Side-chain replacements in an antibody Fv against Large polyvalent protein associated domain-containing protein

The target is Large polyvalent protein associated domain-containing protein: MWKNLKIENVGAIERCVAEFQIWAHNILPYGKMKIKIYESQEGKFYGYTDIRIIRKFDDSPEGAVGHGKTIEEALMDTVNHFMQIANEDYPAYEYPNGLPEEKIVYSDYSDF

The starting Fv, with heavy (H:) and light (L:) chains each numbered sequentially, is: VH: EVKLQESGPSLVKPSQTLSLTCSVTGDSITSESWSWIRQFPGNRLEYMGFVHPGGGAAYNPSLKSRISITRDTSKNQYYLDLNSVTTEDTAVYYCANRRGDYWGQGTTVTVSS VL: DIELTQSPATLSVTPGNSVSISCRASQSLSVGGFTNFLFWYQQKSHESPRLLIKYASMLASGIPSRFSGSGSGTDFTLSINSVETEDLAVYFCQQSLKRLRTFGGGTKLEIK

Here is the predicted structure of the unmutated complex.
């Protein structure tokens, strides 16, 4: 069982167990983002978005991260975290057409 | 498992700078945002500010002239400096990740002559 | 700043009965009609706050299912079904809609 592997000089192993396409046309300039869900050796699930949002206070990109006891919990947590970051800097009352194109960065496939 | 631990003085004199350290284990401090929150006598909680993964910080406007939150990525620690303290700064100080999943145990700081 | 008003300030309950705690926000915490940026924390004597509920209704990791959250917009409720003696604590709501997070004043749950 991969969860019990202990390999010298390896600190952790995580398995990608799901990838989701999330369609949100009113928020995302290209209509969608991807979320990958990983399972840790301890059986906890982590989600990561392929989109990062350029933060207003330092112009640095920040991606969303979620976690949960199931794939679905981790997915929901990741989506909620993404919405929180987006709303902090680009709330709908100031950005009725969603996130500005220039304020998002998509991860390179080699980074995701 | 992510763990946070506050350290620093328990007694600070008025007009001095309160300096606290949060030591983080189980995750890199560059992976998310990290906060300082304090709790006054009588249970009121106040969000003080946070440091961002990119190294920048944002602060509660009521503290902005007196507060600094910094980090040292090589030690996996982040810091609170609060200048010109008064007895009104007496509180329990917590470090926590910004999402609120992980909190330190808190450190009591008394500002007294 | 977003003000959060909790009620009641103090609540006494016999173990096995259920309780509800209210949190009202000075402005809507809802984004997109779905996500509500309202969180609930439990704080036992001499302990740090413990996250109970995320995004108004999502149970945090490790939290018993007798805890639940509901509400949207400006009105939110934390419910504890069949209260246990270990639930003696102060309960806080917290908004994370704005970069400056704010907390409610707390509700003390006493066990009788």
């Amino acid at each position: 069982m991969w969860k019990n592997l202990k390999i010298e000089n390896v600190g952790a192993i995580e398995r990608c167990v799901a990838e989701f396409q999330i369609w949100a046309h009113n928020i995302l300039p290209y209509g969608k983002m991807k979320i990958k869900i990983y399972e840790s050796q301890e059986g906890k699930f982590y989600g990561y978005t392929d989109i990062r949002i350029i933060r207003k206070f330092d112009d640095s990109p920040e991606g969303a991260v979620g976690h949960g006891k199931t794939i679905e919990e981790a997915l929901m947590d990741t989506v909620n975290h993404f919405m929180q970051i987006a709303n902090e800097d680009y709330p709908a009352y100031e950005y009725p057409n969603g996130l500005p194109e220039e304020k998002i960065v998509y991860s390179d496939y080699s980074d995701f | 498992e992510v763990k946070l631990q506050e350290s620093g003085p328990s007694l600070v004199k008025p007009s001095q700078t309160l300096s606290l350290t949060c030591s983080v284990t189980g995750d890199s401090i560059t992976s998310e945002s990290w906060s300082w929150i304090r709790q006054f006598p009588g249970n009121r909680l106040e969000y003080m500010g946070f440091v961002h993964p990119g190294g920048g910080a944002a602060y509660n406007p009521s503290l902005k002239s007196r507060i600094s939150i910094t980090r040292d990525t090589s030690k996996n620690q982040y810091y609170l400096d609060l200048n010109s303290v008064t007895t009104e700064d007496t509180a329990v100080y917590y470090c926590a990740n910004r999402r609120g999943d992980y909190w330190g145990q808190g450190t009591t700081v008394t500002v007294s002559s | 700043d977003i003000e959060l008003t909790q009620s009641p300030a103090t609540l006494s309950v016999t173990p096995g009965n259920s309780v509800s705690i209210s949190c009202r926000a000075s402005q809507s915490l809802s984004v997109g009609g779905f996500t509500n940026f309202l969180f609930w924390y439990q704080q036992k004597s001499h302990e740090s706050p413990r996250l109970l509920i995320k995004y108004a209704s999502m149970l945090a990791s490790g939290i018993p299912s007798r805890f639940s959250g509901s509400g949207s917009g400006t009105d939110f409720t934390l419910s504890i079904n069949s209260v246990e003696t270990e639930d003696l604590a102060v309960y806080f709501c917290q908004q994370s809609l704005k970069r400056l997070r704010t907390f409610g004043g707390g509700t003390k749950l006493e066990i009788k």

All structures and outcomes here come from computational prediction, and none is measured in an assay.

Round 1. If we introduce H:His52Thr/H:Ala57Ile/H:Arg99Ser, we see far looser predicted binding, and the starting design remains the incumbent. H:His52 originally rests against target Phe57, Asp58 and Ser60 and hydrogen-bonds to Asp58, while H:Ala57 only grazes Phe57. H:Arg99 pairs with target Asp77, leans on His81 and hydrogen-bonds to the Val65 backbone. The variant cannot be placed reliably, so we cannot tell which change matters.

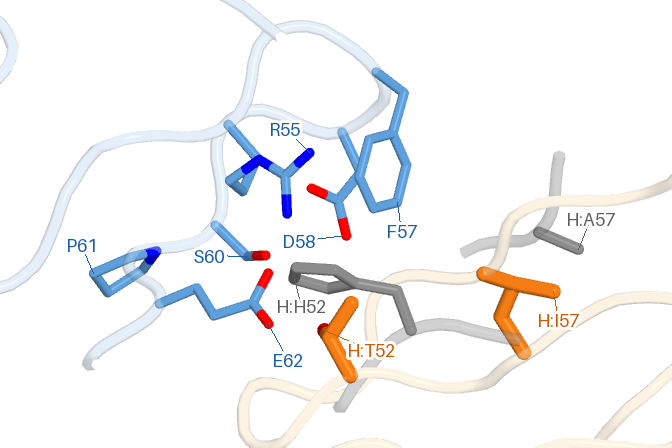
H:His52Thr/H:Ala57Ile, with old side chains in gray, new ones in orange, and target residues including Phe57, Asp58 and Ser60 in blue. The close-ups each come from a single predicted structure, whose polar contacts are dashed; some don't hold up in repeat predictions, and the text doesn't count them.

Round 2. Versus the incumbent, L:Tyr55His/L:Arg99His is predicted to bind worse and is dropped. L:Tyr55 lies against target Asn80 and hydrogen-bonds to the His81 backbone, and L:Arg99 forms a salt bridge with Asp89, close to the like-charged Arg55. The new contacts are uncertain, but histidine, shorter than arginine and mostly neutral, is probably a poorer partner for Asp89.

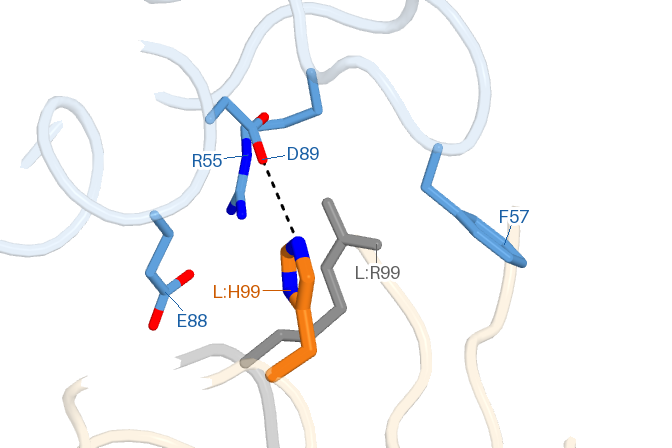
L:Arg99His beside target Arg55, Phe57, Glu88 and Asp89.

Round 3. H:Arg99Asn/L:Arg101Tyr renders the Fv less potent at binding the target in the prediction, so the incumbent stays. The two arginines form salt bridges with target Asp77 and Glu88, respectively, and both replacements are neutral. Lost charge pairing is a plausible cause, although no dependable structure emerges and neither replacement is tested alone.

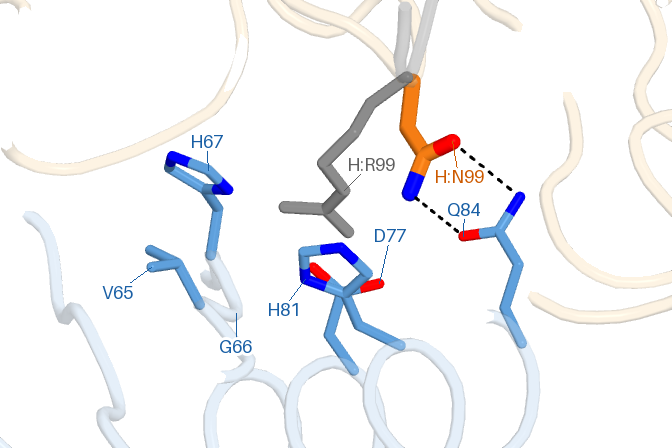
H:Arg99Asn near target Val65, Asp77 and His81.

Round 4. If we introduce H:Phe50Leu/L:Tyr55Met, predicted binding holds about steady, and we keep the incumbent. The smaller H:Leu50 loses touch with target Phe57, while L:Met55 still covers Asn80 but gives up the hydrogen bond to His81. Elsewhere, H:His52 loses its bond to target Asp58 and L:Val31 leaves Asn87. New hydrogen bonds may compensate: the H:Gly54 backbone reaches target Asp58 and Ser60, and H:Arg98 reaches His81.

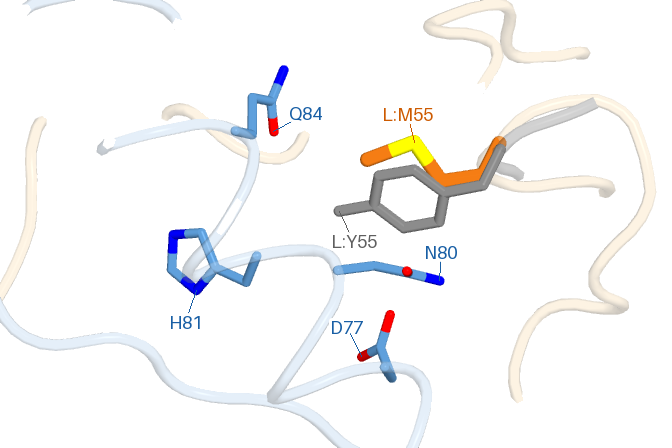
L:Tyr55Met beside target Asn80 and His81.

Round 5. Versus the incumbent, H:Phe50Thr/H:Arg99Gly/L:Leu97Phe is modelled to bind about equally well and is not adopted. Neither H:Thr50 nor H:Gly99 makes a lasting contact. L:Phe97 keeps the backbone hydrogen bond to target Asn87 and adds packing against that residue, while L:Tyr55 gains Asp77 and L:Ser61 gains Lys69. H:Arg99 thus appears dispensable in this combination, perhaps because the added packing offsets its loss.

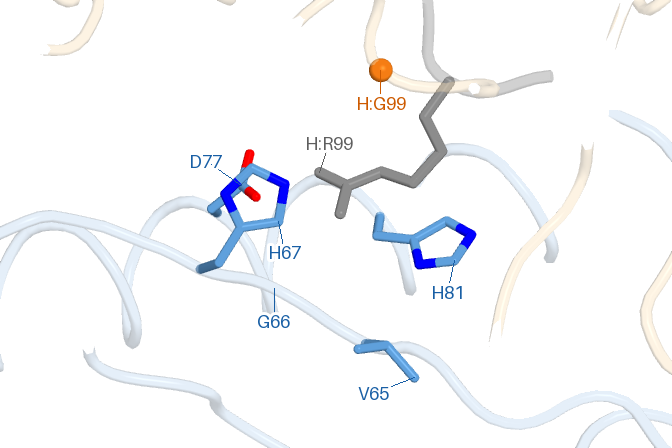
H:Arg99Gly with target Val65, Asp77 and His81.

Round 6. H:His52Tyr/L:Thr35Ser/L:Leu97Tyr leaves the Fv neither more nor less potent in predicted binding, and the incumbent stands. H:Tyr52 keeps target Phe57 but exchanges Asp58 and Ser60 for Arg55, and H:Phe50 slips off Phe57. L:Ser35 retains a hydroxyl and the hydrogen bond to target Asn80. L:Tyr97 adds packing to the existing backbone bond with Asn87. The gains and losses seem to cancel.

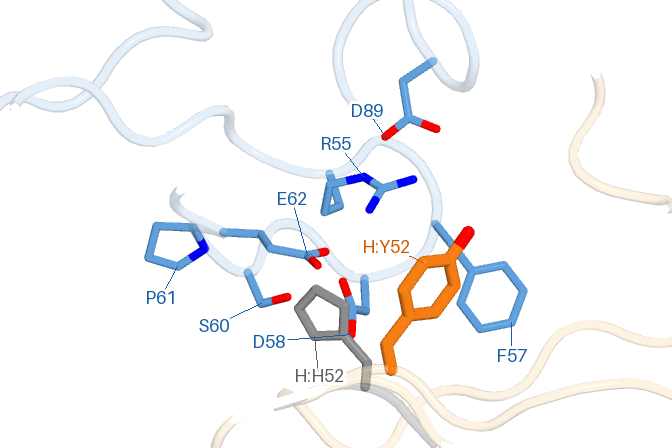
H:His52Tyr among target Arg55, Phe57, Asp58 and Ser60.

Round 7. If we introduce H:Arg98Tyr/L:Arg99Gly, computed binding becomes much looser, and the pair is discarded. In the incumbent these arginines form salt bridges with neighbouring target acids, Glu88 and Asp89, respectively. Neither tyrosine nor glycine can supply that charge. The variant has no trustworthy placement, but withdrawing two positive charges from one acidic patch is a reasonable explanation.

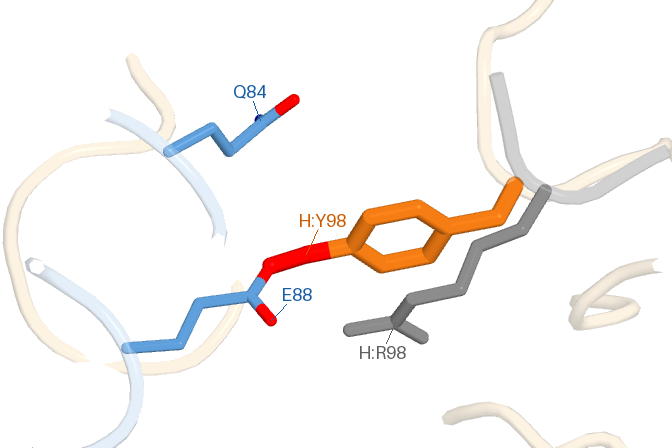
H:Arg98Tyr near target Gln84 and Glu88.

Round 8. Versus the incumbent, H:Ala58Val/L:Val31Tyr is predicted to bind far better and becomes the new incumbent. In CDR-L1, L:Val31 touches only target Asn87, whereas the larger tyrosine spans Met83, Ala86 and Asn87 along a helix. Nearby, L:Phe34 gains packing with target Met76, and L:Thr35 with Asn80 and Met83, although H:Asp101 loses its hydrogen bond to His67. Position H:58 has no stable contact before or after, so the tyrosine is the likelier contributor, though the round does not isolate it.

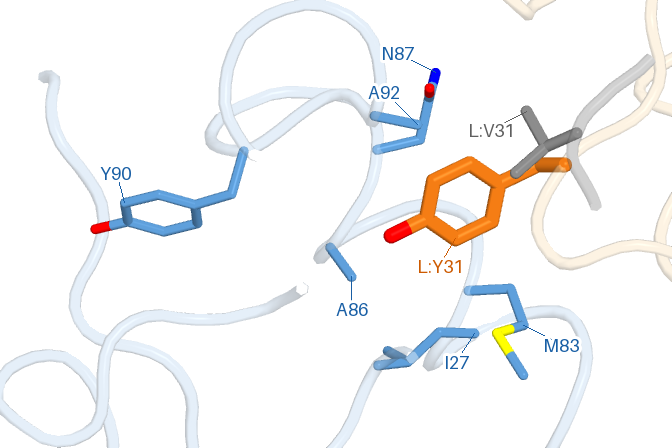
L:Val31Tyr with target Met83, Ala86 and Asn87.

Round 9. L:Phe34Val/L:Met58Arg/L:Arg101Glu renders the Fv far less potent in modelled binding and is rejected. In the incumbent, L:Phe34 covers target Met76 and Val79, L:Met58 lies across Met76 and Asp77, and L:Arg101 pairs with Glu88. No reliable complex is predicted. The replacements could both disturb the nonpolar packing around Met76 and turn attraction to Glu88 into repulsion.

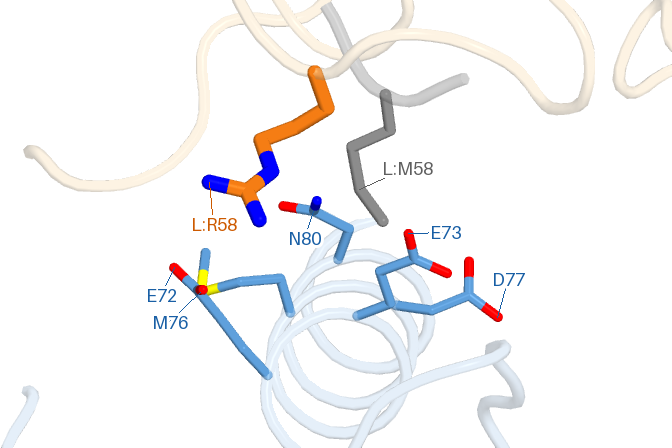
L:Met58Arg beside target Glu73, Met76 and Asp77.

Round 10. If we introduce L:Tyr31Phe/L:Lys98Ile, we see far looser predicted binding, so the incumbent stays. L:Phe31 still meets target Met83 and Asn87 but no longer Ala86, and L:Ile98 loses the lysine's faint contact with Tyr93. L:Thr35 also leaves target Met83, while H:His52 gains Arg55. The tyrosine hydroxyl or the lysine charge may matter, but these modest contact changes do not explain so large a drop.

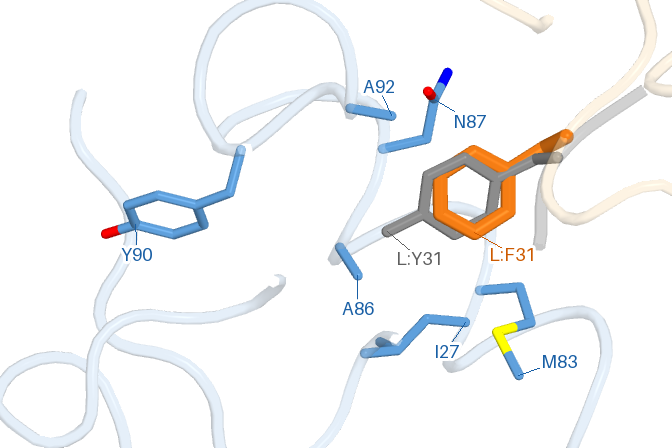
L:Tyr31Phe near target Met83, Ala86 and Asn87.

Round 11. Versus the incumbent, L:Tyr31Ser/L:Arg101Pro is expected to bind far worse and is set aside. The variant's position on the target is unresolved, so we reason from the old contacts. Serine is probably too small to span target Met83, Ala86 and Asn87. Proline cannot form the salt bridge to Glu88 and may also distort CDR-L3.

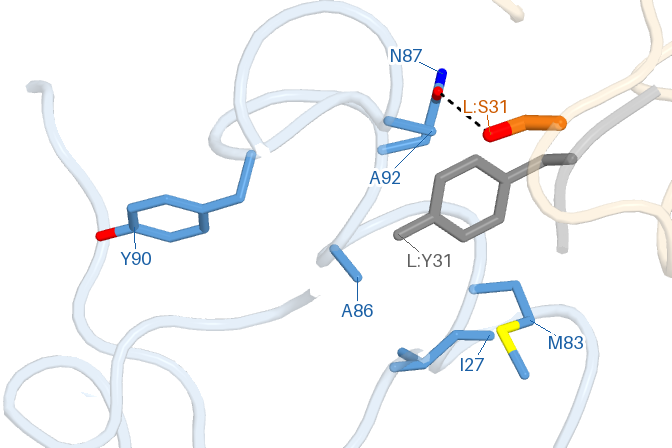
L:Tyr31Ser with target Ile27, Met83, Ala86 and Asn87.

Round 12. H:His52Ser/L:Leu97Phe renders the Fv far more potent in predicted binding, and both replacements are carried forward. In the outgoing incumbent, H:His52 touches only target Phe57. The small serine keeps that contact and hydrogen-bonds to Asp58, and CDR-H2 seems to settle closer, with H:Pro53 meeting Glu62 and the H:Gly56 backbone bonding to Asp58. L:Phe97 adds packing against target Asn87, while H:Arg98 moves near the like-charged Arg55. The same phenylalanine brings no net gain in round 5, so the serine or the combination may be what counts.

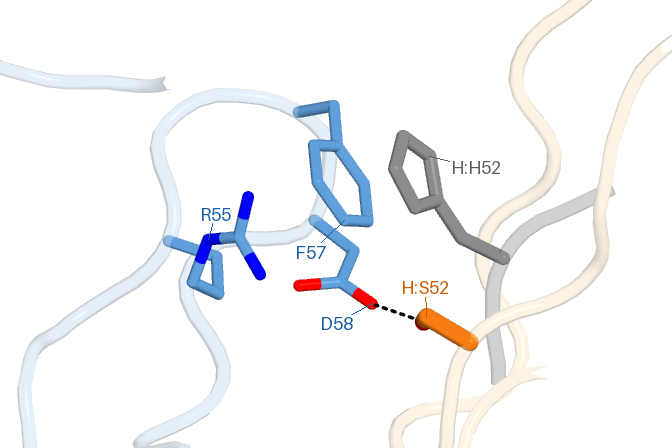
H:His52Ser beside target Arg55, Phe57 and Asp58.

Round 13. If we introduce H:Ser33Asn/L:Tyr55Ser/L:Arg101Gly, modelled binding loosens, and we keep the incumbent. H:Asn33 turns a glancing contact with target Glu62 into a hydrogen bond, and L:Ser55 hydrogen-bonds to Asn80 where the tyrosine packs against it. However, L:Gly101 gives up the Glu88 salt bridge, and L:Thr35 loses Met83. The new polar contacts apparently do not repay the lost charge pairing and packing.

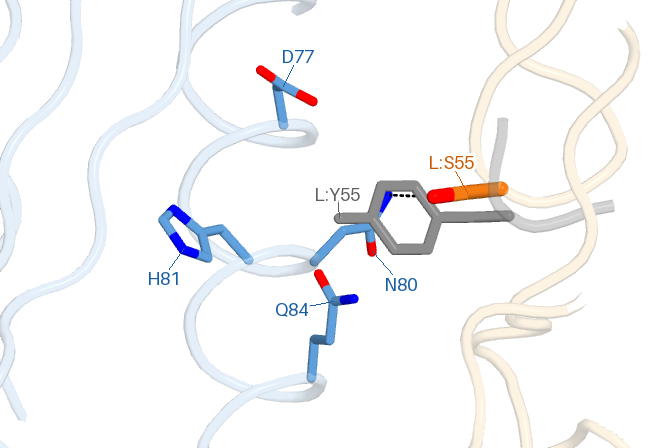
L:Tyr55Ser near target Asp77, Asn80 and His81.

Round 14. Versus the incumbent, L:Thr35Val/L:Ser61Tyr/L:Ser96Gly is predicted to bind better and takes its place. L:Ser61 has no regular partner, but tyrosine reaches from CDR-L2 to target Lys44, His67, Gly68 and Lys69. L:Val35 keeps threonine's shape and its packing with target Asn80 and Met83, without the hydrogen bond, and L:Gly96 retains only the backbone bond to Gln84. Elsewhere, L:Tyr31 leaves target Ala86, and H:Arg99 trades its Asp77 salt bridge and Val65 hydrogen bond for packing against Val65. The newly covered surface plausibly outweighs these losses.

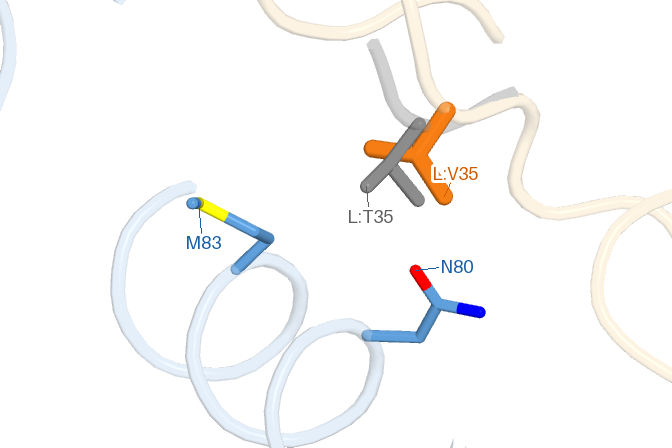
L:Thr35Val with target Asn80 and Met83.

Round 15. L:Phe39Asp/L:Tyr55Phe makes the Fv neither more nor less potent in computed binding and is not kept. L:Phe39 only brushes target Gln84, and the aspartate finds no stable partner. L:Phe55 loses the hydrogen bond to the target His81 backbone but lies against both Asn80 and His81. As in round 4, bulk at this position seems more useful than the hydroxyl.

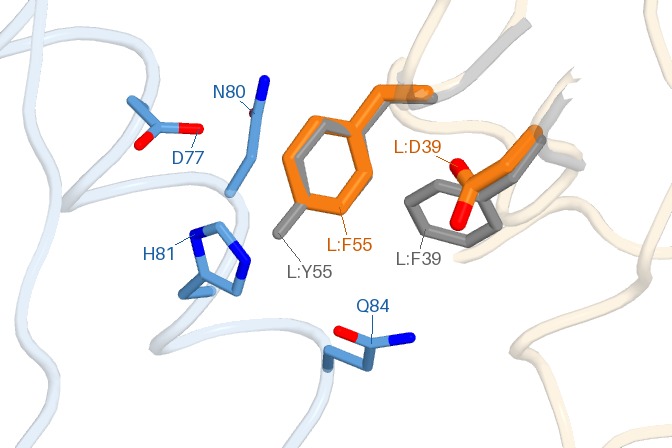
L:Phe39Asp/L:Tyr55Phe near target Asn80, His81 and Gln84.

Round 16. If we introduce L:Tyr55Lys/L:Gly96Pro/L:Lys98Arg, predicted binding is far looser, and the incumbent remains. The Fv now docks differently. L:Lys55 meets target Asp59 in place of Asn80 and His81, and L:Pro96 meets Ser60 and Pro61 in place of Gln84. L:Arg98 pairs with target Asp108 and Asp111, whereas the lysine just skims Glu88. These new salt bridges belong to another arrangement and apparently cannot make up for the lost helix contacts.

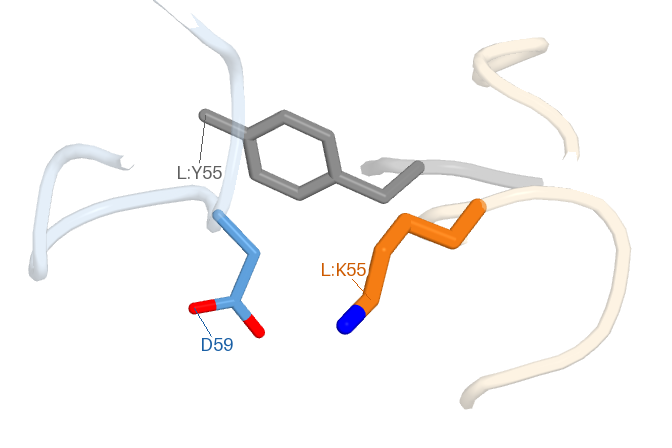
L:Tyr55Lys near target Asp59, with the old binder overlaid on the new pose.

Round 17. Versus the incumbent, H:Arg98Gly/H:Tyr102Arg/L:Phe97Tyr is predicted to bind about equally well and is not adopted. H:Gly98 loses the salt bridge to target Glu88 but also removes a positive charge near Arg55. H:Arg102 loses a marginal contact with target Lys44, and L:Tyr97 engages Asn87 just as phenylalanine does. H:Arg99 recovers its bonds to target Asp77 and the Val65 backbone, which may help balance the exchange.

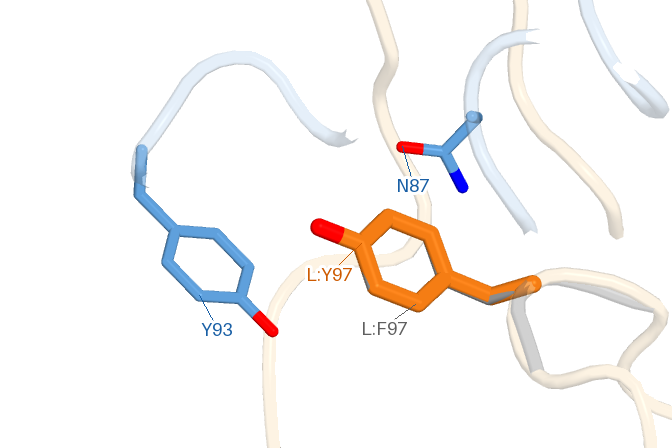
L:Phe97Tyr beside target Asn87 and Tyr93.

The best design is the incumbent from round 14, which is predicted to bind far better than the start. It carries H:His52Ser/H:Ala58Val and L:Val31Tyr/L:Thr35Val/L:Ser61Tyr/L:Ser96Gly/L:Leu97Phe.

Its sequence is: VH: EVKLQESGPSLVKPSQTLSLTCSVTGDSITSESWSWIRQFPGNRLEYMGFVSPGGGAVYNPSLKSRISITRDTSKNQYYLDLNSVTTEDTAVYYCANRRGDYWGQGTTVTVSS VL: DIELTQSPATLSVTPGNSVSISCRASQSLSYGGFVNFLFWYQQKSHESPRLLIKYASMLAYGIPSRFSGSGSGTDFTLSINSVETEDLAVYFCQQGFKRLRTFGGGTKLEIK

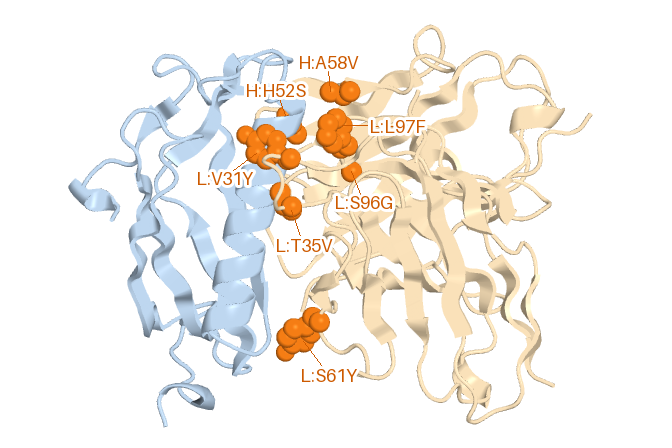
The whole final complex, with the target in pale blue, the binder in pale orange and side chains that differ from the start as orange spheres.

The predictions favor broad side-chain coverage of the target helix that runs through Met76, Asn80, Met83 and Asn87. That means tyrosine at L:31, an aromatic ring at L:97, and packing from L:Val35, L:Phe37 and L:Met58. Position L:55 appears to suit a bulky, uncharged residue such as tyrosine, phenylalanine or methionine. Beyond the helix, the favored design has tyrosine at L:61 over target His67 to Lys69, and a small hydrogen-bonding residue at H:52 beside Phe57 and Asp58. Because replacements always come in groups, each of these preferences is an inference.

The predictions also favor positive charge opposite the target's acids, with L:Arg99 facing Asp89 and the untested L:Lys54 facing Asp77. Every variant that replaces L:Arg99 or L:Arg101 fares worse, although the salt bridge from L:Arg101 to target Glu88 is not among the final model's contacts. H:Phe50, H:Arg98 and H:Arg99 look more negotiable, since each can be lost in some combination without a net cost. The changes to avoid are removing those light-chain arginines, giving up L:Tyr31, and trading packing along the helix for small polar or charged side chains.